User: The target is acetolactate synthase from Rhodobacterales, possibly a single domain of it, and the binder is a nanobody.

Target sequence: MSRGIRHTAALGGILCWIGAATAAGQEEALAAVPSGLTLALMDKRIEAQPDGSDWARFRFVAPALAEGVGYDVVEGDFAHLCHEVALPDLQDRGRAVAQVVISLSSKELGFGEIQPEIIQFFEAFRIENDRCIWEAF

Starting nanobody: EVQLVESGGGVVQPGGSLRLSCAASGFTFRHYQMYWYRQAAGIERELIATINSVFEGYYVDSVKGRFTISRDNSENTMYLQMNSLRAEDTGLYYCARRNSGNGKEKYWGQGTLVTVSS

The two are predicted to dock like this:
């Protein structure tokens, strides 16, 4: 009776791609936002919630908001940024989250900073089966 | 038309508590960051707290630890829980929404009066 082979090849191939490739992909996704506005990623965070889930926050600057661009113009940008920027970034980092929050602000803000003259819009997406589900309310 | 209606103001002793409400209508409430301001006699309105559509609150230093802002998007209502009230908290309290598409305009309610006196 033959016996199975017991030798294991221990092969640790660590493929390290530097963030430059990720940054280039993000720049292309930002350039493709439905509004056509110039956006830049300001900050990203992952926060643990009391229920044990994680929320990711992706914060962008859109200077045109200071010039009278309304929510209706950028409404489509949120879903685009969730699908094309946030989810790929989280997948590349091996992170699973329950929600993604996208924010657009007219100027850079520190996290938690509020200035009355800075325009901000936010949208939240529930993440199910690697898809962004827009929270209606 | 955008309407904001404050309620819950009243007379309270120092150290007391009040809960203010702001009922919103005429716009999609959940899209907008909402603000509480107050105005003492002879002074311009001052920001005291704001809450974004993802339930994050921000407070000015004078109310931190004493006031809590919250919202219920399903009821189109924002709240301000005010604890450890002081005489300097006396004033007219307004909720506000920014007109973010047109710059610096804000929409205001009529205000609700809070009087802290012994």
């Amino acid at each position: 009776m033959s016996r199975g082979i017991r030798h294991t090849a221990a092969l640790g191939g660590i493929l390290c791609w530097i963030g430059a490739a990720t940054a280039a992909g993000q720049e292309e996704a930002l350039a493709a936002v439905p509004s056509g506005l110039t956006l830049a990623l300001m900050d990203k965070r992952i926060e643990a919630q009391p229920d044990g889930s994680d929320w990711a926050r992706f914060r962008f600057v859109a200077p045109a908001l200071a010039e009278g661009v309304g929510y209706d113009v950028v409404e489509g940008d949120f879903a685009h940024l969730c699908h094309e920027v946030a989810l790929p970034d989280l997948q590349d980092r091996g992170r699973a989250v329950a929600q993604v929050v996208i924010s657009l602000s007219s100027k850079e803000l520190g996290f938690g900073e509020i200035q009355p003259e800075i325009i901000q819009f936010f949208e939240a997406f529930r993440i199910e089966n690697d898809r962004c589900i827009w929270e209606a309310f | 038309e955008v309407q904001l209606v404050e309620s819950g103001g009243g007379v309270v002793q120092p150290g007391g508590s009040l809960r203010l409400s702001c009922a919103a209508s005429g716009f999609t409430f959940r899209h907008y960051q909402m603000y509480w301001y107050r105005q003492a006699a002879g002074i311009e309105r001052e920001l005291i707290a704001t809450i974004n559509s993802v339930f994050e609150g921000y407070y000015v230093d004078s109310v931190k630890g004493r006031f809590t802002i919250s919202r219920d998007n399903s009821e189109n209502t924002m709240y301000l829980q005010m604890n450890s009230l002081r005489a300097e908290d006396t004033g007219l309290y307004y909720c506000a929404r920014r007109n973010s598409g047109n710059g610096k305009e804000k929409y205001w309610g009529q205000g609700t009066l809070v009087t802290v006196s012994s």

How does this design sit on the target?

Advisor: The structures and binding effects here are all computed from modelled interfaces, not measured. Numbering is sequential along each chain, with no antibody scheme.

In the binder's CDR1, R30 forms a salt bridge with target E123, and H31 rests on target Y71. In CDR2, T50 and Y58 meet target I114, N52 and V54 cover target F122, and E56 pairs with target R57. In CDR3, R98 hydrogen-bonds to the target backbone at P116 and I118.

User: What does Y32W do in the binder?

Advisor: Y32, in CDR1, only grazes target F121. The substitution is predicted to improve binding, and this variant becomes the running best. W32 packs against F121, perhaps because its larger ring reaches further. Binder Y35 and L47 also gain contact with target P116, and L47 with target I114.

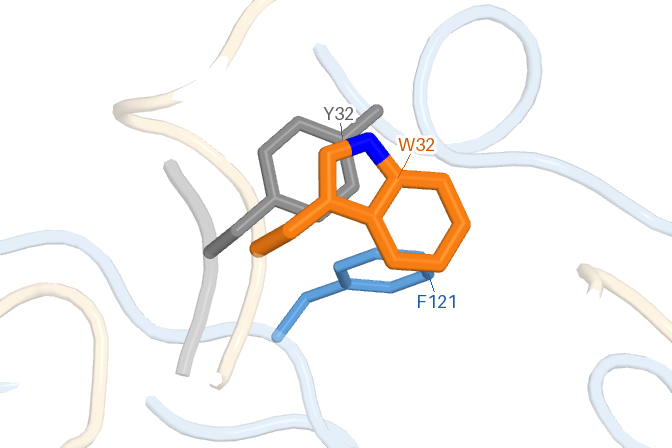
Y32W beside target F121, with the old side chain in gray, the new one in orange and the target in blue. Throughout, dashed lines are the polar contacts of just the one model drawn; a bond that most other predictions lack is treated as absent in the text.

User: What about R30K?

Advisor: R30 pairs with target E123 and now lies against target W134. The variant underperforms the running best in silico. It has no reliable pose, but since lysine keeps the charge, arginine's reach or its broad guanidinium group may matter.

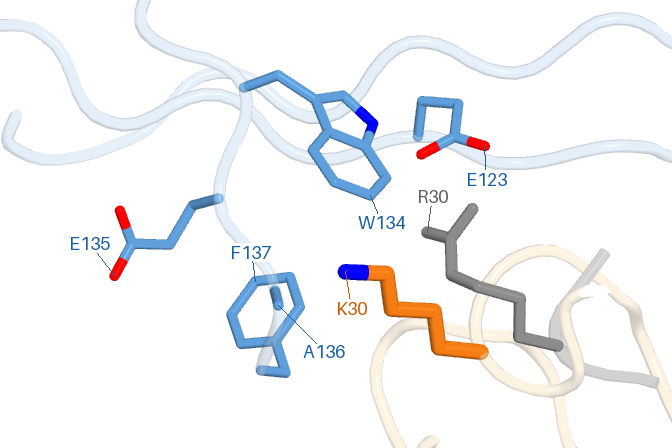
R30K with target E123, W134 and nearby residues.

User: And H31W?

Advisor: H31 sits against Y71 in a target helix. This substitution is computed to be strongly unfavorable. The model cannot place the binder with confidence; one possibility is that tryptophan is too bulky for the space histidine occupies.

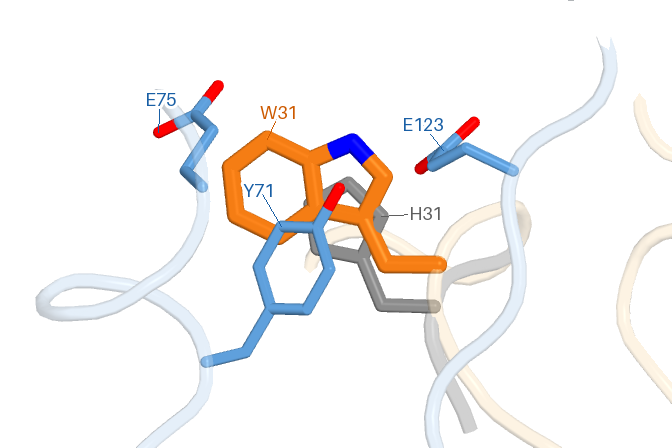
H31W with target Y71, E75 and E123.

User: How does G101K fare?

Advisor: G101, in CDR3, shares a backbone hydrogen bond with target G68. The variant is less likely to bind, by the model, so glycine stays. No dependable pose emerges, though a long side chain could hinder the close approach of the two backbones.

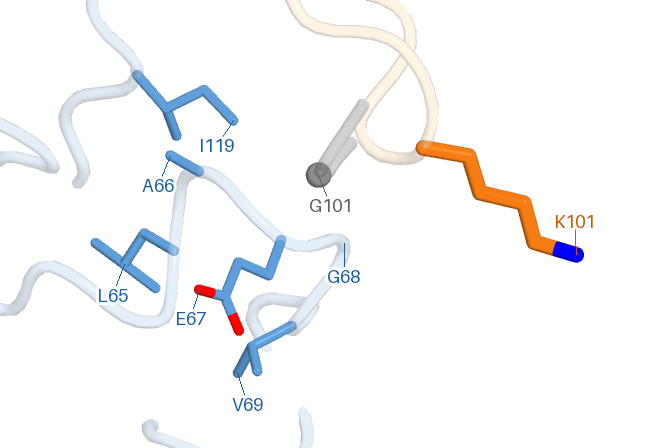
G101K with target L65 through V69 and I119.

User: What happens with Q33M?

Advisor: Q33, in CDR1, makes only glancing contact with target Q120 and F122. The substitution is predicted to improve binding greatly and joins Y32W in the running best. M33 packs against both strand residues, suggesting that a flexible, nonpolar side chain suits this surface better than an amide. Binder N102 also gains a backbone hydrogen bond with target A66, and binder K106 a salt bridge with target E117.

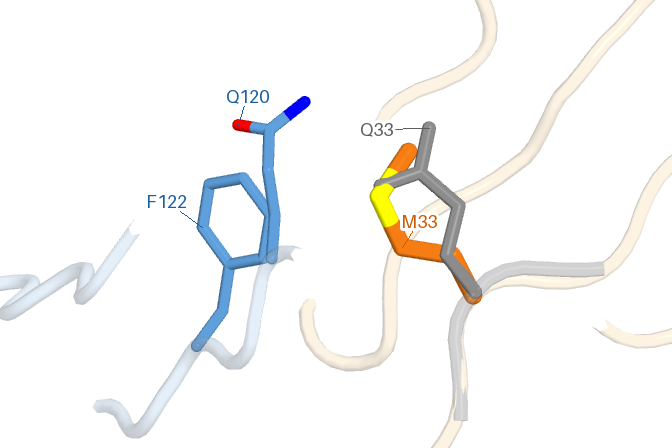
Q33M with target Q120 and F122.

User: And S100T?

Advisor: S100, in CDR3, brushes target I119. The variant performs about level with the running best in silico and is not carried forward. T100 rests against target G68, but that small contact apparently adds little.

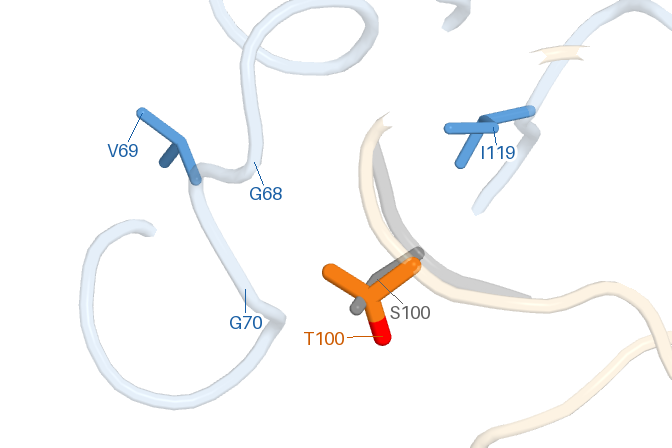
S100T with target G68, V69, G70 and I119.

User: What about G101K+G103P?

Advisor: G101 now skims target L65 through G68 and I119, while its CDR3 neighbor G103 has no lasting contact. The pair is predicted to impair binding. K101 and P103 hardly engage the target, and the bonds from binder N102 to target A66 and binder K106 to target E117 disappear. Replacing both glycines may restrict the loop's shape, though their shares cannot be separated here.

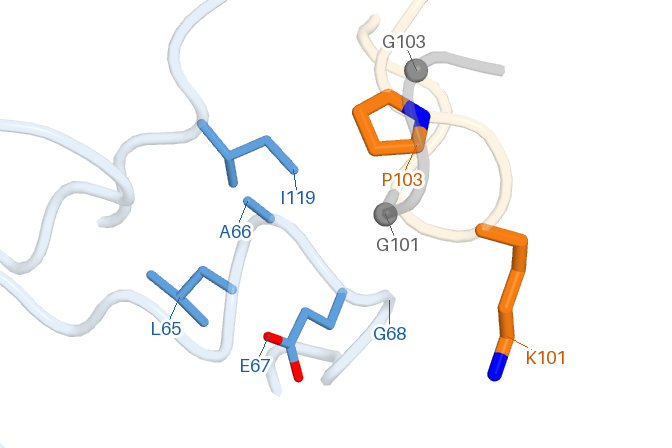
G101K+G103P with target L65 through G68 and I119.

User: How does E56D+K106M compare?

Advisor: E56 pairs with target R57 but lies near the like charge of target E47, and K106, in CDR3, pairs with target E117. The variant outperforms the running best in silico and replaces it. D56 keeps the R57 bridge without the close approach to E47. M106 gives up its bridge and lightly touches target P116, and binder N102 loses its bond to target A66. The shorter acid may ease repulsion, but neither substitution can be credited alone.

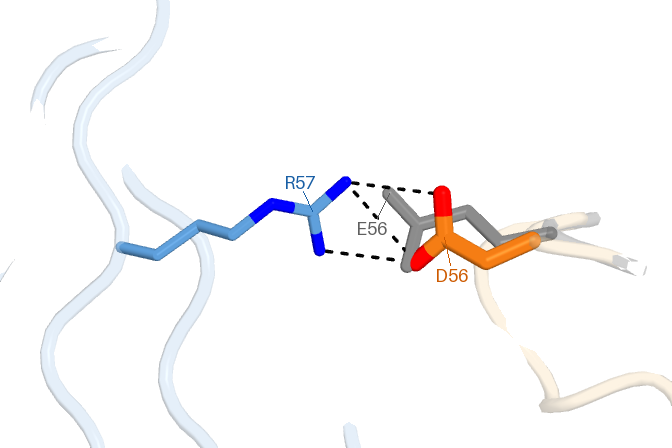
E56D with target R57.

User: And H31I+D56E?

Advisor: H31 contacts target Y71, and D56 bridges to target R57. The variant is far less likely to bind, by the model, and its pose is uncertain. Branched isoleucine may fit Y71 less well than a flat ring, and glutamate may bring back repulsion from target E47. Either or both could contribute.

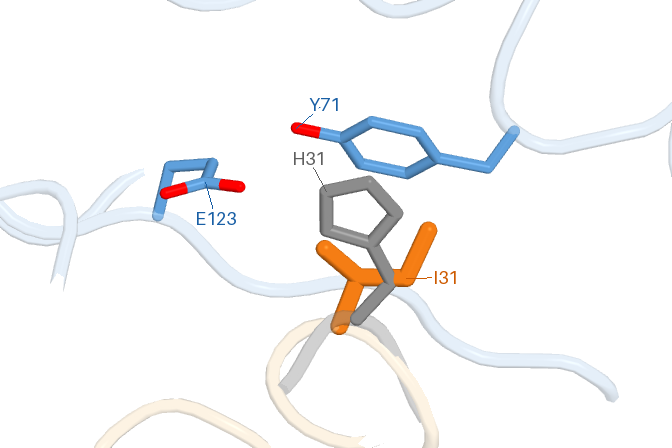
H31I laid onto the earlier design's pose, with target Y71 and E123.

User: What does R98D do?

Advisor: R98 hydrogen-bonds to the backbone of target P116 and lies along target E117 and I119. Predicted binding is essentially unchanged, and arginine stays. D98 keeps only the I119 contact, so the contacts do not explain why reversing the charge is tolerated.

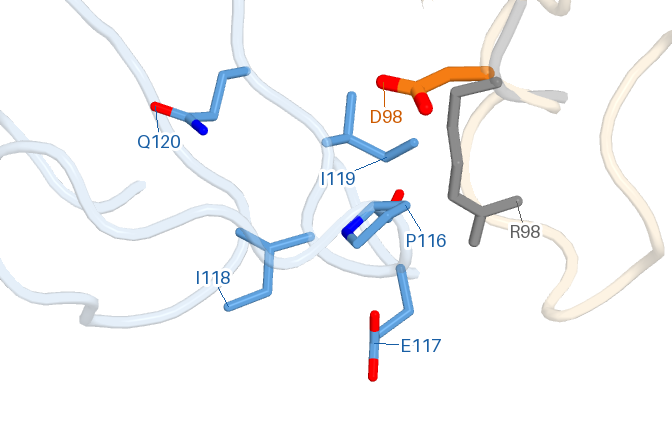
R98D with target P116 through Q120.

User: What about H31W on the current running best?

Advisor: H31 still leans on target Y71. The substitution is predicted to impair binding severely, again with no trustworthy pose. The same result in two backgrounds suggests that this site does not accommodate the larger ring.

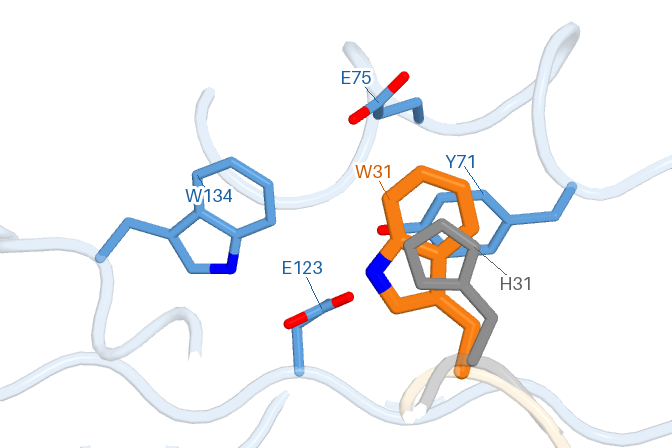
H31W laid onto the earlier design's pose, with target Y71, E75, E123 and W134.

User: And S53F+D56W?

Advisor: In CDR2, S53 hydrogen-bonds to the backbone of target F122, and D56 pairs with target R57. The combination is computed to be highly unfavorable. The binder cannot be placed reliably, but two large aromatics would remove the hydroxyl and the negative charge, and could crowd the target's strands.

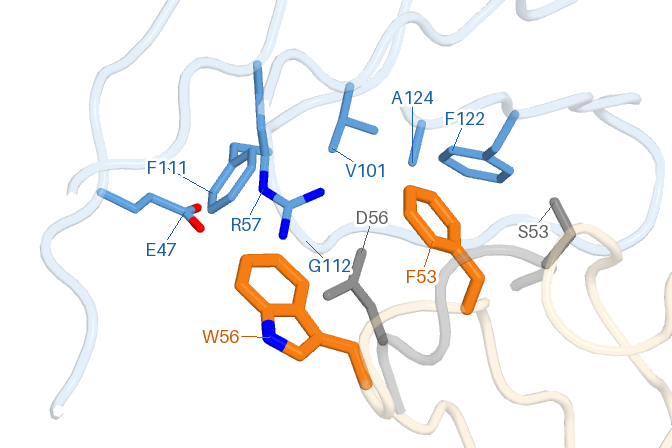
S53F+D56W with target R57, F122 and surrounding residues.

User: How does S100T fare in this background?

Advisor: S100 now lightly touches target G68 and I119. This time the substitution is computed to be favorable, and it enters the running best. T100 makes the same faint contacts, which leaves the gain unexplained. Since it is neutral before E56D+K106M, its effect may depend on the surrounding sequence.

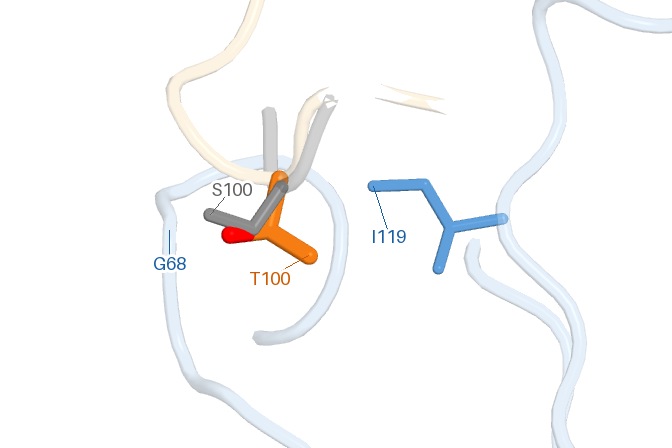
S100T with target G68 and I119.

User: What happens with W32Y?

Advisor: W32 lies against target F121. The variant is about as likely to bind, by the model, and tryptophan stays. Tyrosine now packs against F121 too, so tryptophan's earlier advantage seems to fade once the other substitutions are present.

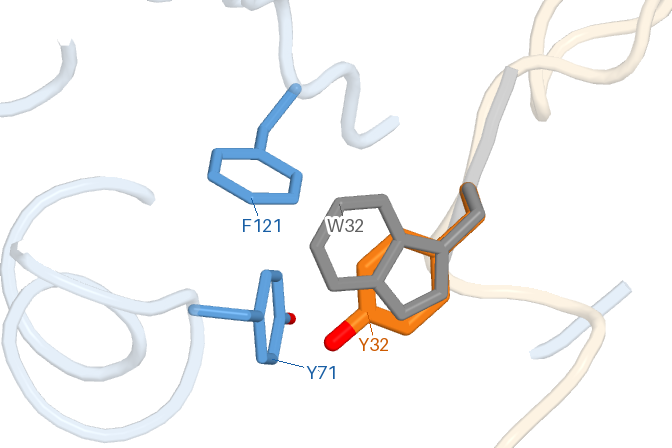
W32Y with target Y71 and F121.

User: And T50Y?

Advisor: T50, in CDR2, sits against I114 in a target loop. The variant underperforms by a wide margin in silico. Y50 still contacts I114, so the contacts offer no clear cause. The much larger side chain may strain the fit around that loop.

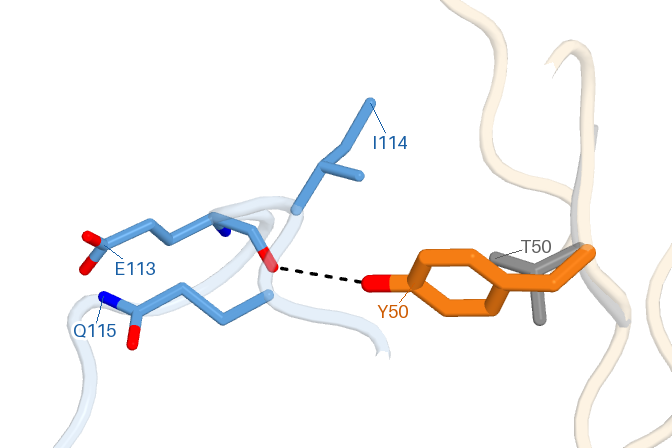
T50Y with target E113, I114 and Q115.

User: What about N52E+V54N?

Advisor: Both CDR2 residues touch target F122, and V54 also meets target E123 and A124. The pair is predicted to impair binding sharply, and no convincing pose results. Placing a charge by the phenyl ring and making a nonpolar contact polar could each be costly.

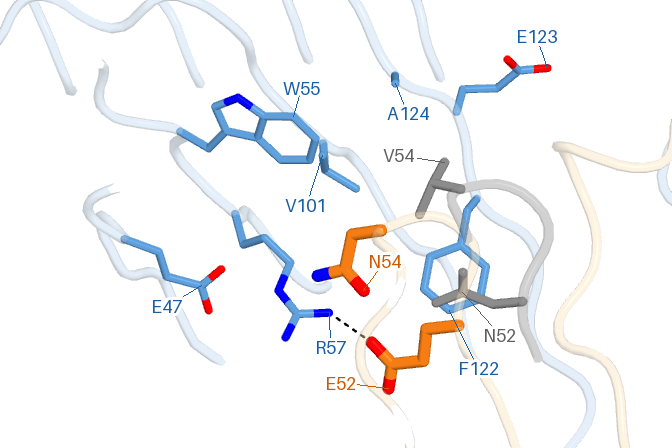
N52E+V54N with target F122, E123, A124 and surrounding residues.

User: How does W32N+M33Q compare?

Advisor: W32 covers target F121, and M33 covers target Q120 and F122. The variant is computed to be unfavorable and is not kept. N32 has no stable contact and Q33 only grazes its partners, so lost packing along this strand is the likely cause.

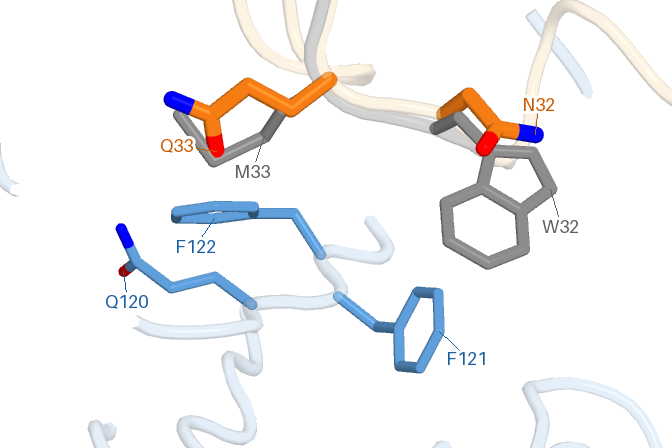
W32N+M33Q with target Q120, F121 and F122.

User: Which design is best overall, and what does this target want from a binder?

Advisor: The best carries Y32W+Q33M+E56D+S100T+K106M. By the model, it is far more likely to bind than the start, and its interface is confidently predicted.

Final nanobody: EVQLVESGGGVVQPGGSLRLSCAASGFTFRHWMMYWYRQAAGIERELIATINSVFDGYYVDSVKGRFTISRDNSENTMYLQMNSLRAEDTGLYYCARRNTGNGKEMYWGQGTLVTVSS

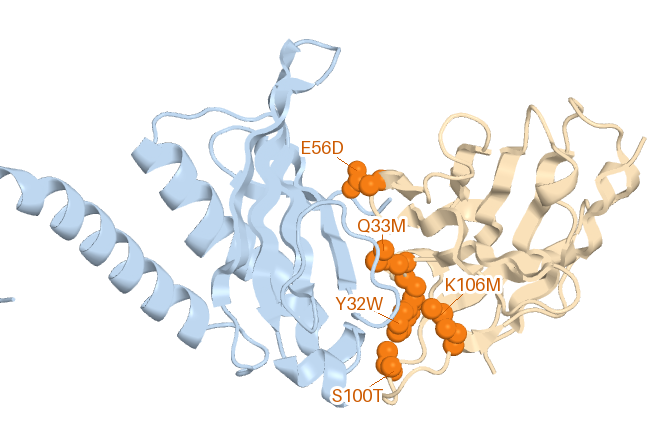
The final complex, with the target in pale blue, the binder in pale orange and side chains that differ from the start as orange spheres.

The predictions favor a binder that covers the target strand from Q120 to A124 and the loop before it. Along the strand, they favor methionine over glutamine at binder position 33 and an aromatic at 32, where tryptophan and tyrosine do about equally well in the final background. Binder N52, S53 and V54 supply compact packing and a hydrogen bond to the backbone, though they are varied only in paired substitutions. On the loop, binder Y35, L47, T50, Y58 and M106 gather around target I114 and P116, with small threonine much preferred to tyrosine at 50.

Around that center, the predictions favor arginine at binder position 30 for target E123, histidine at 31 for target Y71, and an acid at 56 for target R57, with aspartate supported only alongside M106. In CDR3, threonine at 100 helps in one background, and position 98 accepts either arginine or aspartate.

They argue against lysine at binder positions 30 and 101, and bulky aromatics at 31 and 50. Paired substitutions also caution against aromatics at 53 and 56, added charge and polarity at 52 and 54, and small or polar replacements for the packing at 32 and 33.